# Designing a minibinder against an eL8/eL30/eS12/Gadd45 domain protein

The site on this target, a ribosomal protein eL8/eL30/eS12/Gadd45 domain-containing protein, posed a problem of mixed chemistry. Leucine, alanine and phenylalanine lay among lysine, arginine and aspartate, so a binder had to cover nonpolar surface while leaving the charged groups with water or a partner.

Target sequence, possibly a single domain: MNLLGLATRARKTVSGTELVIGEIKKGKLKCIIIASDLAENSHKEVLAALNDRPIPVVDAFSADEISQAVGKRRKVLALTDQGFAKALLAKIKEGV

Starting 70-residue minibinder: MSEEAIEELFFYLNNLLDRLIKKGKNEKIFQYYKQKLIEVYFDYETAKEEKKKGIAKKILKLAKEILRVA

Modelled complex:
Amino acid sequence: MNLLGLATRARKTVSGTELVIGEIKKGKLKCIIIASDLAENSHKEVLAALNDRPIPVVDAFSADEISQAVGKRRKVLALTDQGFAKALLAKIKEGV
Amino acid sequence: MSEEAIEELFFYLNNLLDRLIKKGKNEKIFQYYKQKLIEVYFDYETAKEEKKKGIAKKILKLAKEILRVA
């Protein structure tokens, strides 16, 4: 099961730390996913770039899970679709 | 219906709803259906195998509703 892969196949993701950070200002990011098994410096980069924007940040997926979903090595992913973001956040709250 | 067929149906309908919402005519009803479609499909993807058949029936019912209003 790969909810992030579904979003990627639907063309509703942006991946890579630099690209995701650059997209924050554009207002189209609905959820940011940071690998759960990476050092906190990835969190610091994203949090610094958010600058009080209310974009949800999620750390429920490992770097391997994120990388499998996008087909290349990535530690940061963002969803650009509210429907996918809302459904994903609900599933994380349920513990799946 | 196979898991592959249900997945193909999901992407077809999601793309259709995205296009209808972009056109701006009656976009509220299409936004409603898009949210429901994504939610039920995420239920399907995360459900235990024995529950998937029942959720697939919900997906097919929703697909019929979407096609009637598209």

The binder's first helix faced target L6, R9, A10, K12, D81 and F84. Its second helix met the target's N-terminal residues and the stretch from D81 to K91.

All structures and binding effects here were computed, and none was measured. Each step mutated the binder, starting from the baseline, meaning the best design so far.

## Step 1: I6M and E39L

Binder I6, in helix 1, had no stable target contact, and E39, in helix 2, only grazed target K86. The pair was predicted to strengthen binding and became the baseline. M6 stayed off the target, while L39 settled against target A87 and K91, and several neighbouring contacts rearranged. Leucine probably suited the alanine methyl and lysine's hydrocarbon stem, although its effect was not isolated.

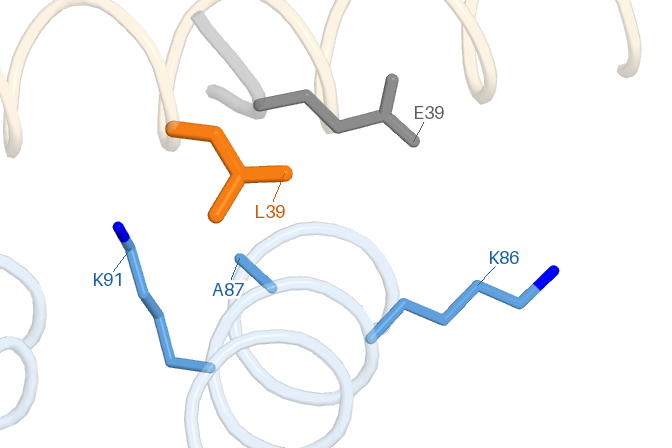
E39L near target K86, A87 and K91, with the old side chain gray, the new one orange and target residues blue. Only one of the repeated predictions is pictured each time, with dashes for its possible hydrogen bonds; the description keeps to bonds found in a majority of the models.

## Step 2: E7D and F11E

In helix 1, E7 formed a salt bridge with target R9, and F11 lay against target R9 and A10. Predicted affinity fell sharply, and the baseline stood. The binder could not be placed reliably, so its new contacts were unknown. Shortening the acid or replacing a packed ring with a charge could each have been costly.

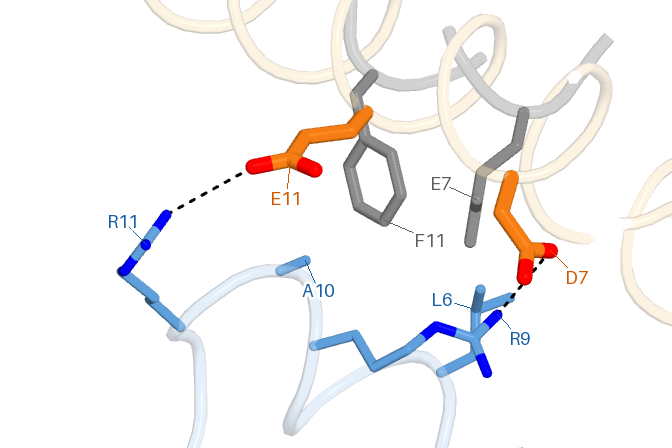
F11E and E7D with target L6, R9, A10 and R11.

## Step 3: L39V and D43Y

Along helix 2, L39 touched target A87 and K91, and D43 paired with that lysine's charge. This variant was a much poorer predicted binder and was set aside. V39 reached only target A87, and Y43 found no lasting partner. Losing both packing and a salt bridge at target K91 was the likely cause.

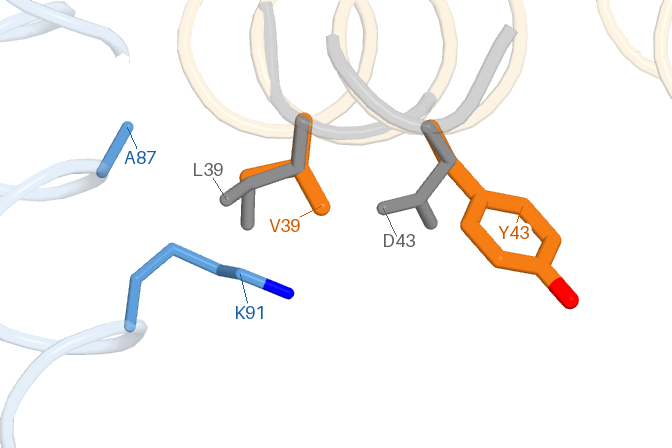
L39V and D43Y beside target A87 and K91.

## Step 4: L20E and Q35L

L20, in helix 1, made no consistent target contact, while Q35, in helix 2, rested on target K86. The design was predicted to bind more tightly, and both mutations were carried forward. E20 remained outside the interface, but L35 kept target K86 and added A87. Better nonpolar coverage plausibly helped, though E20 may also have contributed.

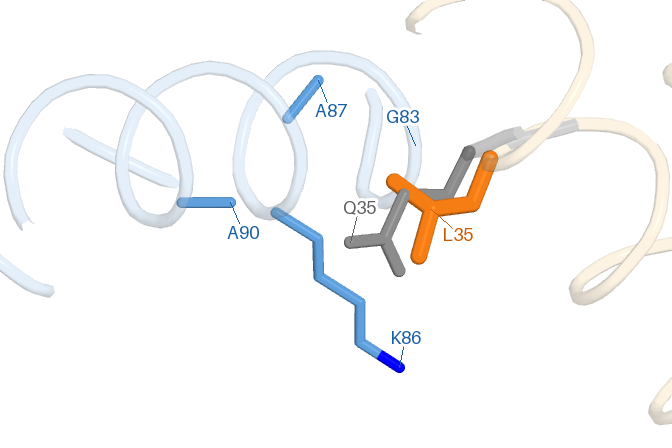
Q35L with target G83, K86, A87 and A90.

## Step 5: N14F and E45Y

N14, in helix 1, brushed target A10, K12 and F84. E45, in helix 2, now touched target M1 and formed a salt bridge with R9. The mutations were predicted to weaken binding greatly and were dropped. F14 lay against target K12 and F84, and Y45 against target M1 and L6, but the salt bridge disappeared and binder Y41 lost target L6. The added rings apparently did not repay those losses.

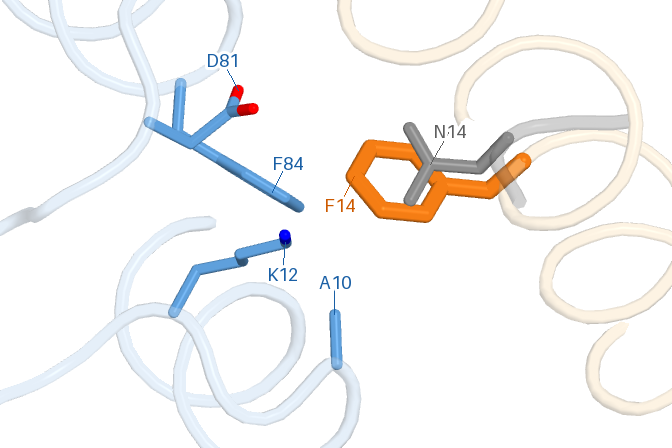
N14F among target A10, K12, D81 and F84.

## Step 6: L39V and Y41L

Both positions sat in helix 2, L39 against target A87 and K91, and Y41 against target L6. Predicted affinity fell steeply, leaving the baseline unchanged. No trustworthy binding arrangement emerged. The smaller side chains may have left the interface underfilled, but there were no contacts to confirm it.

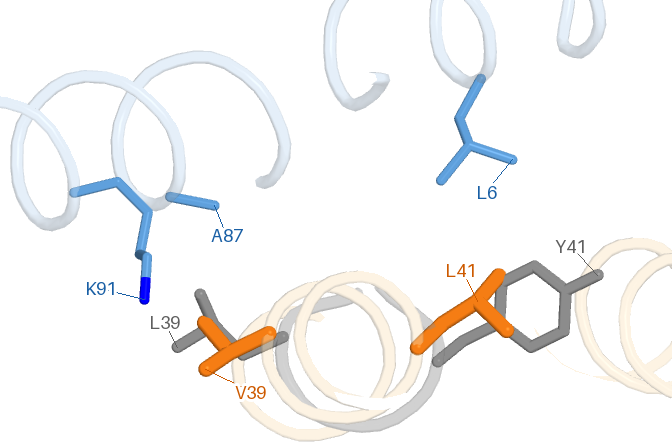
L39V and Y41L with target L6, A87 and K91.

## Step 7: K34N and I38L

In helix 2, K34 formed a salt bridge with target D81, close to the like-charged target K12. Binder I38 covered target G83, F84 and A87. The variant was predicted to bind far more weakly and was not kept. Its position on the target was uncertain. Removing the charge pair may have hurt, as may leucine's different branching against a closely fitting surface.

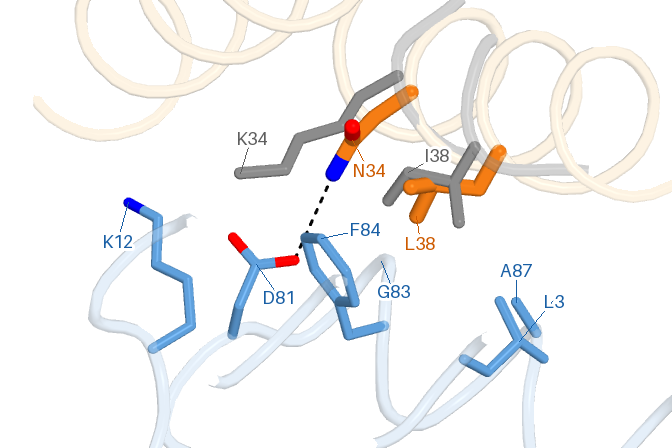
I38L and K34N near target K12, D81, G83, F84 and A87.

## Step 8: Y41V and F42Y

These helix 2 neighbours met the target's N-terminal region, Y41 at target L6, and F42 at target N2 and L3 as well as K91. The result was a far poorer predicted binder, so the baseline held. V41 scarcely reached target L6, while Y42 kept the same partners. Lost packing at position 41 was one plausible cause, and the cost of burying the new hydroxyl was another.

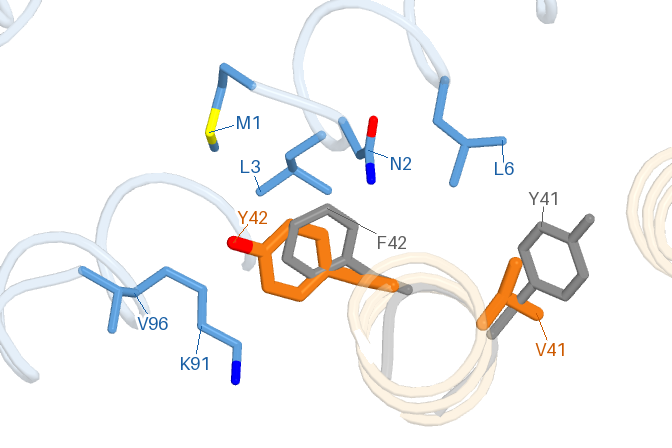
F42Y and Y41V with target M1, N2, L3, L6 and K91.

## Step 9: E8D and N14L

In helix 1, E8 had no regular partner on the target, and N14 lightly touched target A10, K12 and F84. Predicted affinity rose, and this design became the baseline. D8 made no stable contact, whereas L14 sat against target F84. A nonpolar side chain beside that ring was the likelier explanation, although the two mutations were not separated.

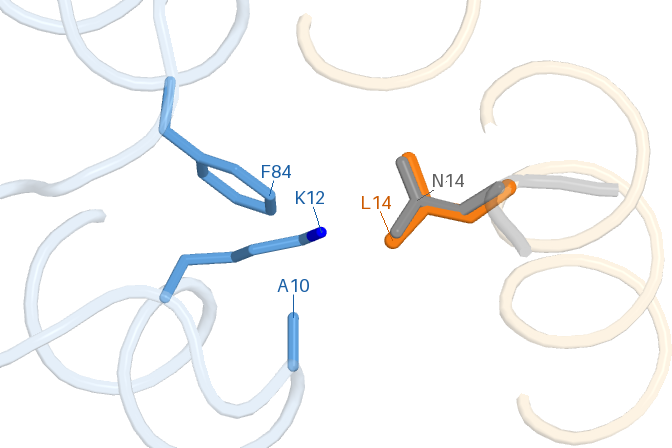
N14L beside target A10, K12 and F84.

## Step 10: K51R and K58R

Both lysines lay in helix 3, without persistent target contacts. Predicted affinity was essentially unchanged, and the baseline was retained. Neither arginine engaged the target, and keeping the same charge outside the interface presumably disturbed little.

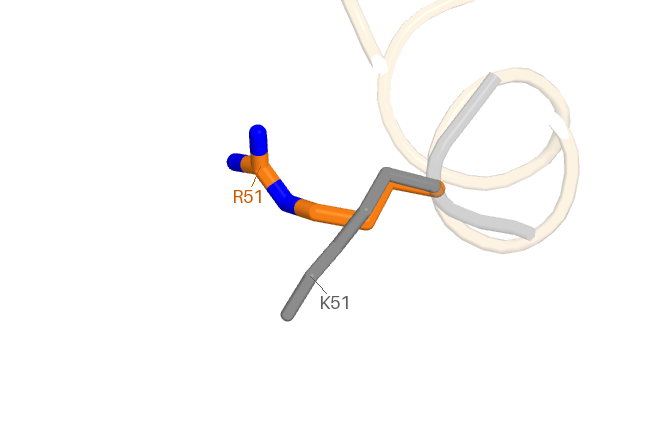
K51R, with no target residue near enough to draw.

## Step 11: Y41L and E45V

In helix 2, Y41 leaned on target L6, while E45 touched target M1 and paired with R9. Together the mutations were predicted to weaken binding severely, and neither was kept. L41 still met target L6, but V45 only skimmed target M1 and could form no salt bridge. Binder F10 and T46 also lost target L6 and M1, respectively. The missing charge pair and looser packing probably both mattered.

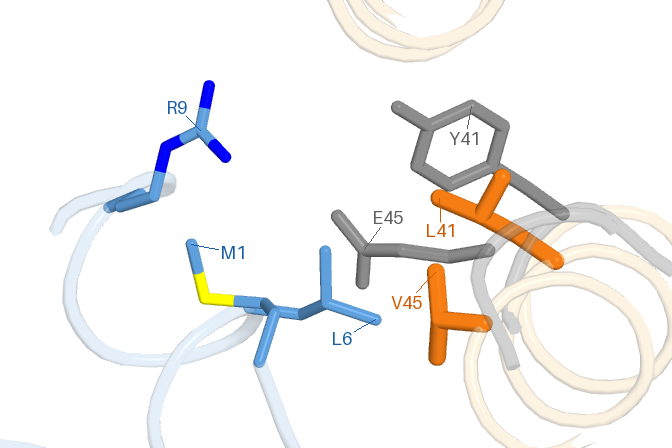
E45V and Y41L with target M1, L6 and R9.

## Step 12: I38W and E45W

I38 held helix 2 against target G83, F84 and A87, and E45 engaged target M1 and R9. The double tryptophan variant was predicted to bind much more weakly and was discarded. The complex could not be modelled with confidence. Tryptophan may have been too bulky at position 38, and at position 45 it removed the acid facing target R9.

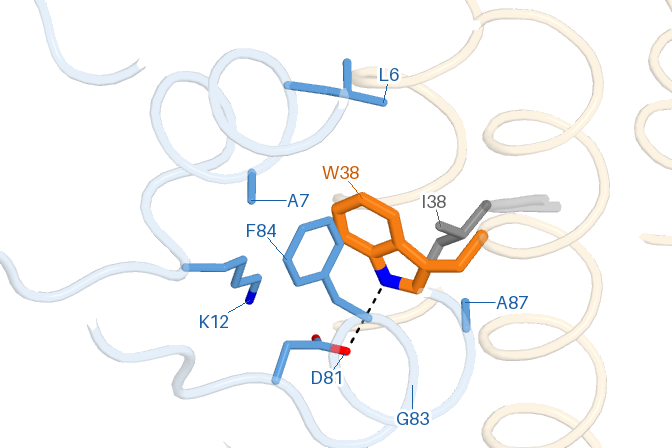
I38W among target L6, D81, G83, F84 and A87.

## Step 13: F11R and L35F

F11, in helix 1, covered target R9 and A10, and L35, in helix 2, covered target K86 and A87. Predicted affinity fell, and the baseline stayed. Binder R11 hydrogen-bonded to the backbone of target R9, and F35 extended its reach to target A90. However, binder E7 lost its salt bridge to target R9, and binder L14 left target F84. Those losses, along with the ring at position 11, seemingly outweighed the gains.

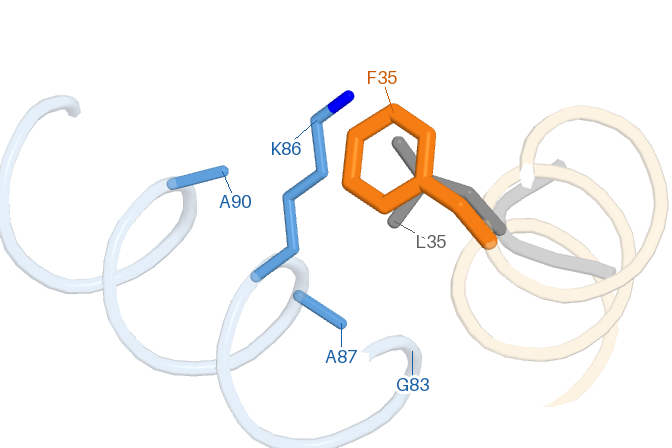
L35F with target G83, K86, A87 and A90.

## Step 14: D18T and E45Q

D18, in helix 1, formed a salt bridge with target K12 near the like-charged target D81. E45, in helix 2, met target M1 and R9. This was a poorer predicted binder and was not adopted. T18 only brushed target K12 and D81, while Q45 kept target M1 without the bridge to R9. Giving up the charge pairs probably cost more than easing repulsion returned.

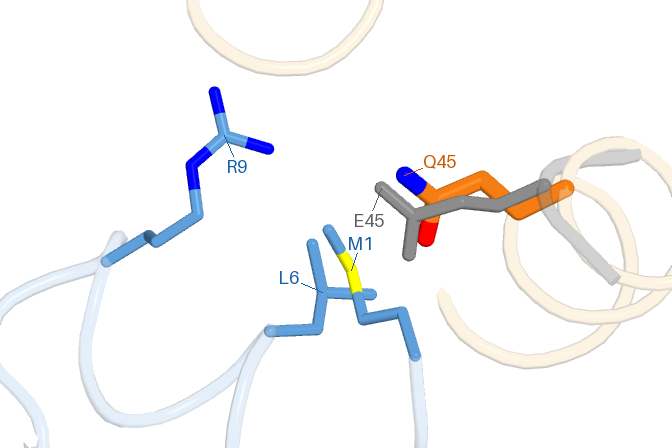
E45Q near target M1, L6 and R9.

## Step 15: E3D and K61A

Neither E3, in helix 1, nor K61, in helix 3, had a stable target contact. The variant was predicted to bind about as tightly as the baseline, which remained in place. Both new residues stayed off the interface. Binder F42 gained a contact with target M1, with no evident benefit.

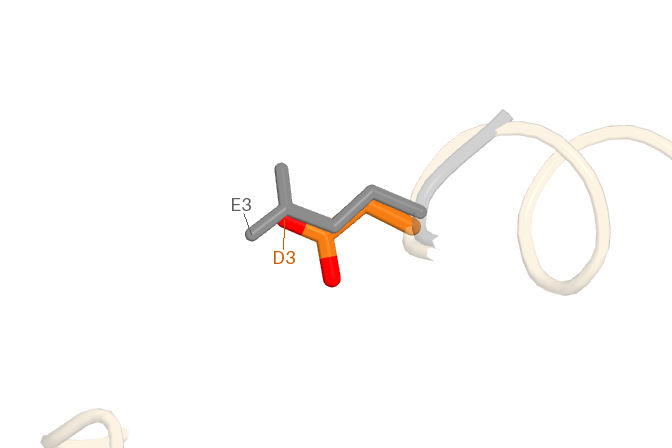
E3D, with no target residue within drawing distance.

## Step 16: F10V and L35D

F10, in helix 1, rested on target L6, and L35, in helix 2, on target K86 and A87. Predicted affinity fell a long way, and the mutations were rejected. V10 only grazed target L6, and D35 did the same at target G83 and K86. The binder shifted, gaining contacts that included a salt bridge from its D8 to target R9, but losing others, including that from its E45. Smaller side chains, one of them charged, probably could not support the earlier packing.

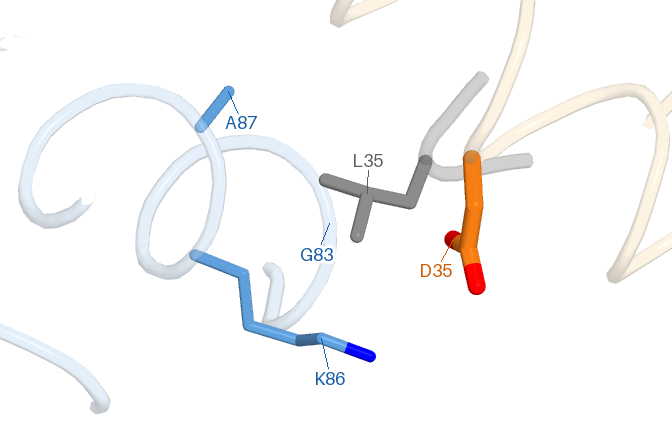
L35D beside target G83, K86 and A87.

## Step 17: I38S and E45D

In helix 2, I38 lay over target G83, F84 and A87, while E45 touched target M1 and bridged to R9. The pair was predicted to weaken binding drastically and was not carried forward. No dependable placement was found. Serine may have left nonpolar surface uncovered, and aspartate may have been too short to reach target R9.

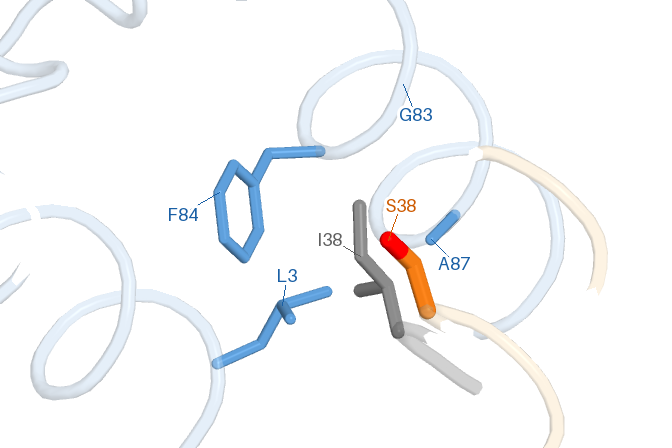
I38S with target L3, G83, F84 and A87.

## The final design

The best design came from step 9 and carried I6M, E8D, N14L, L20E, Q35L and E39L. It was a far better predicted binder than the start, with a confidently modelled interface.

Final sequence: MSEEAMEDLFFYLLNLLDREIKKGKNEKIFQYYKLKLILVYFDYETAKEEKKKGIAKKILKLAKEILRVA

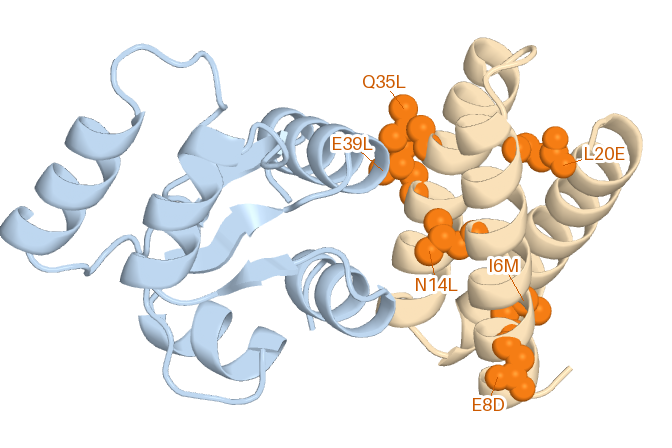
The whole final complex, with the target pale blue, the binder pale orange and side chains that differ from the start as orange spheres.

## What this target wants from a binder

The predictions favored a nonpolar core on binder helices 1 and 2, with leucines at positions 14, 35 and 39 and isoleucine at 38 together covering target G83, F84, K86, A87 and K91. They also favored keeping the binder's aromatic rings: F10 and Y41 on target L6, F11 on target R9 and A10, and F42 on target N2, L3 and K91.

Around that core, the favored designs kept complementary charges, with E7 and E45 facing target R9, D18 facing target K12, D43 facing target K91, and K34 facing target D81.

Because mutations came in pairs, each positional preference remained an inference. The predictions argued against reshaping I38, shrinking or charging the nonpolar contact residues, and trading salt bridges for bulk. Steps confined to positions outside the interface made little predicted difference.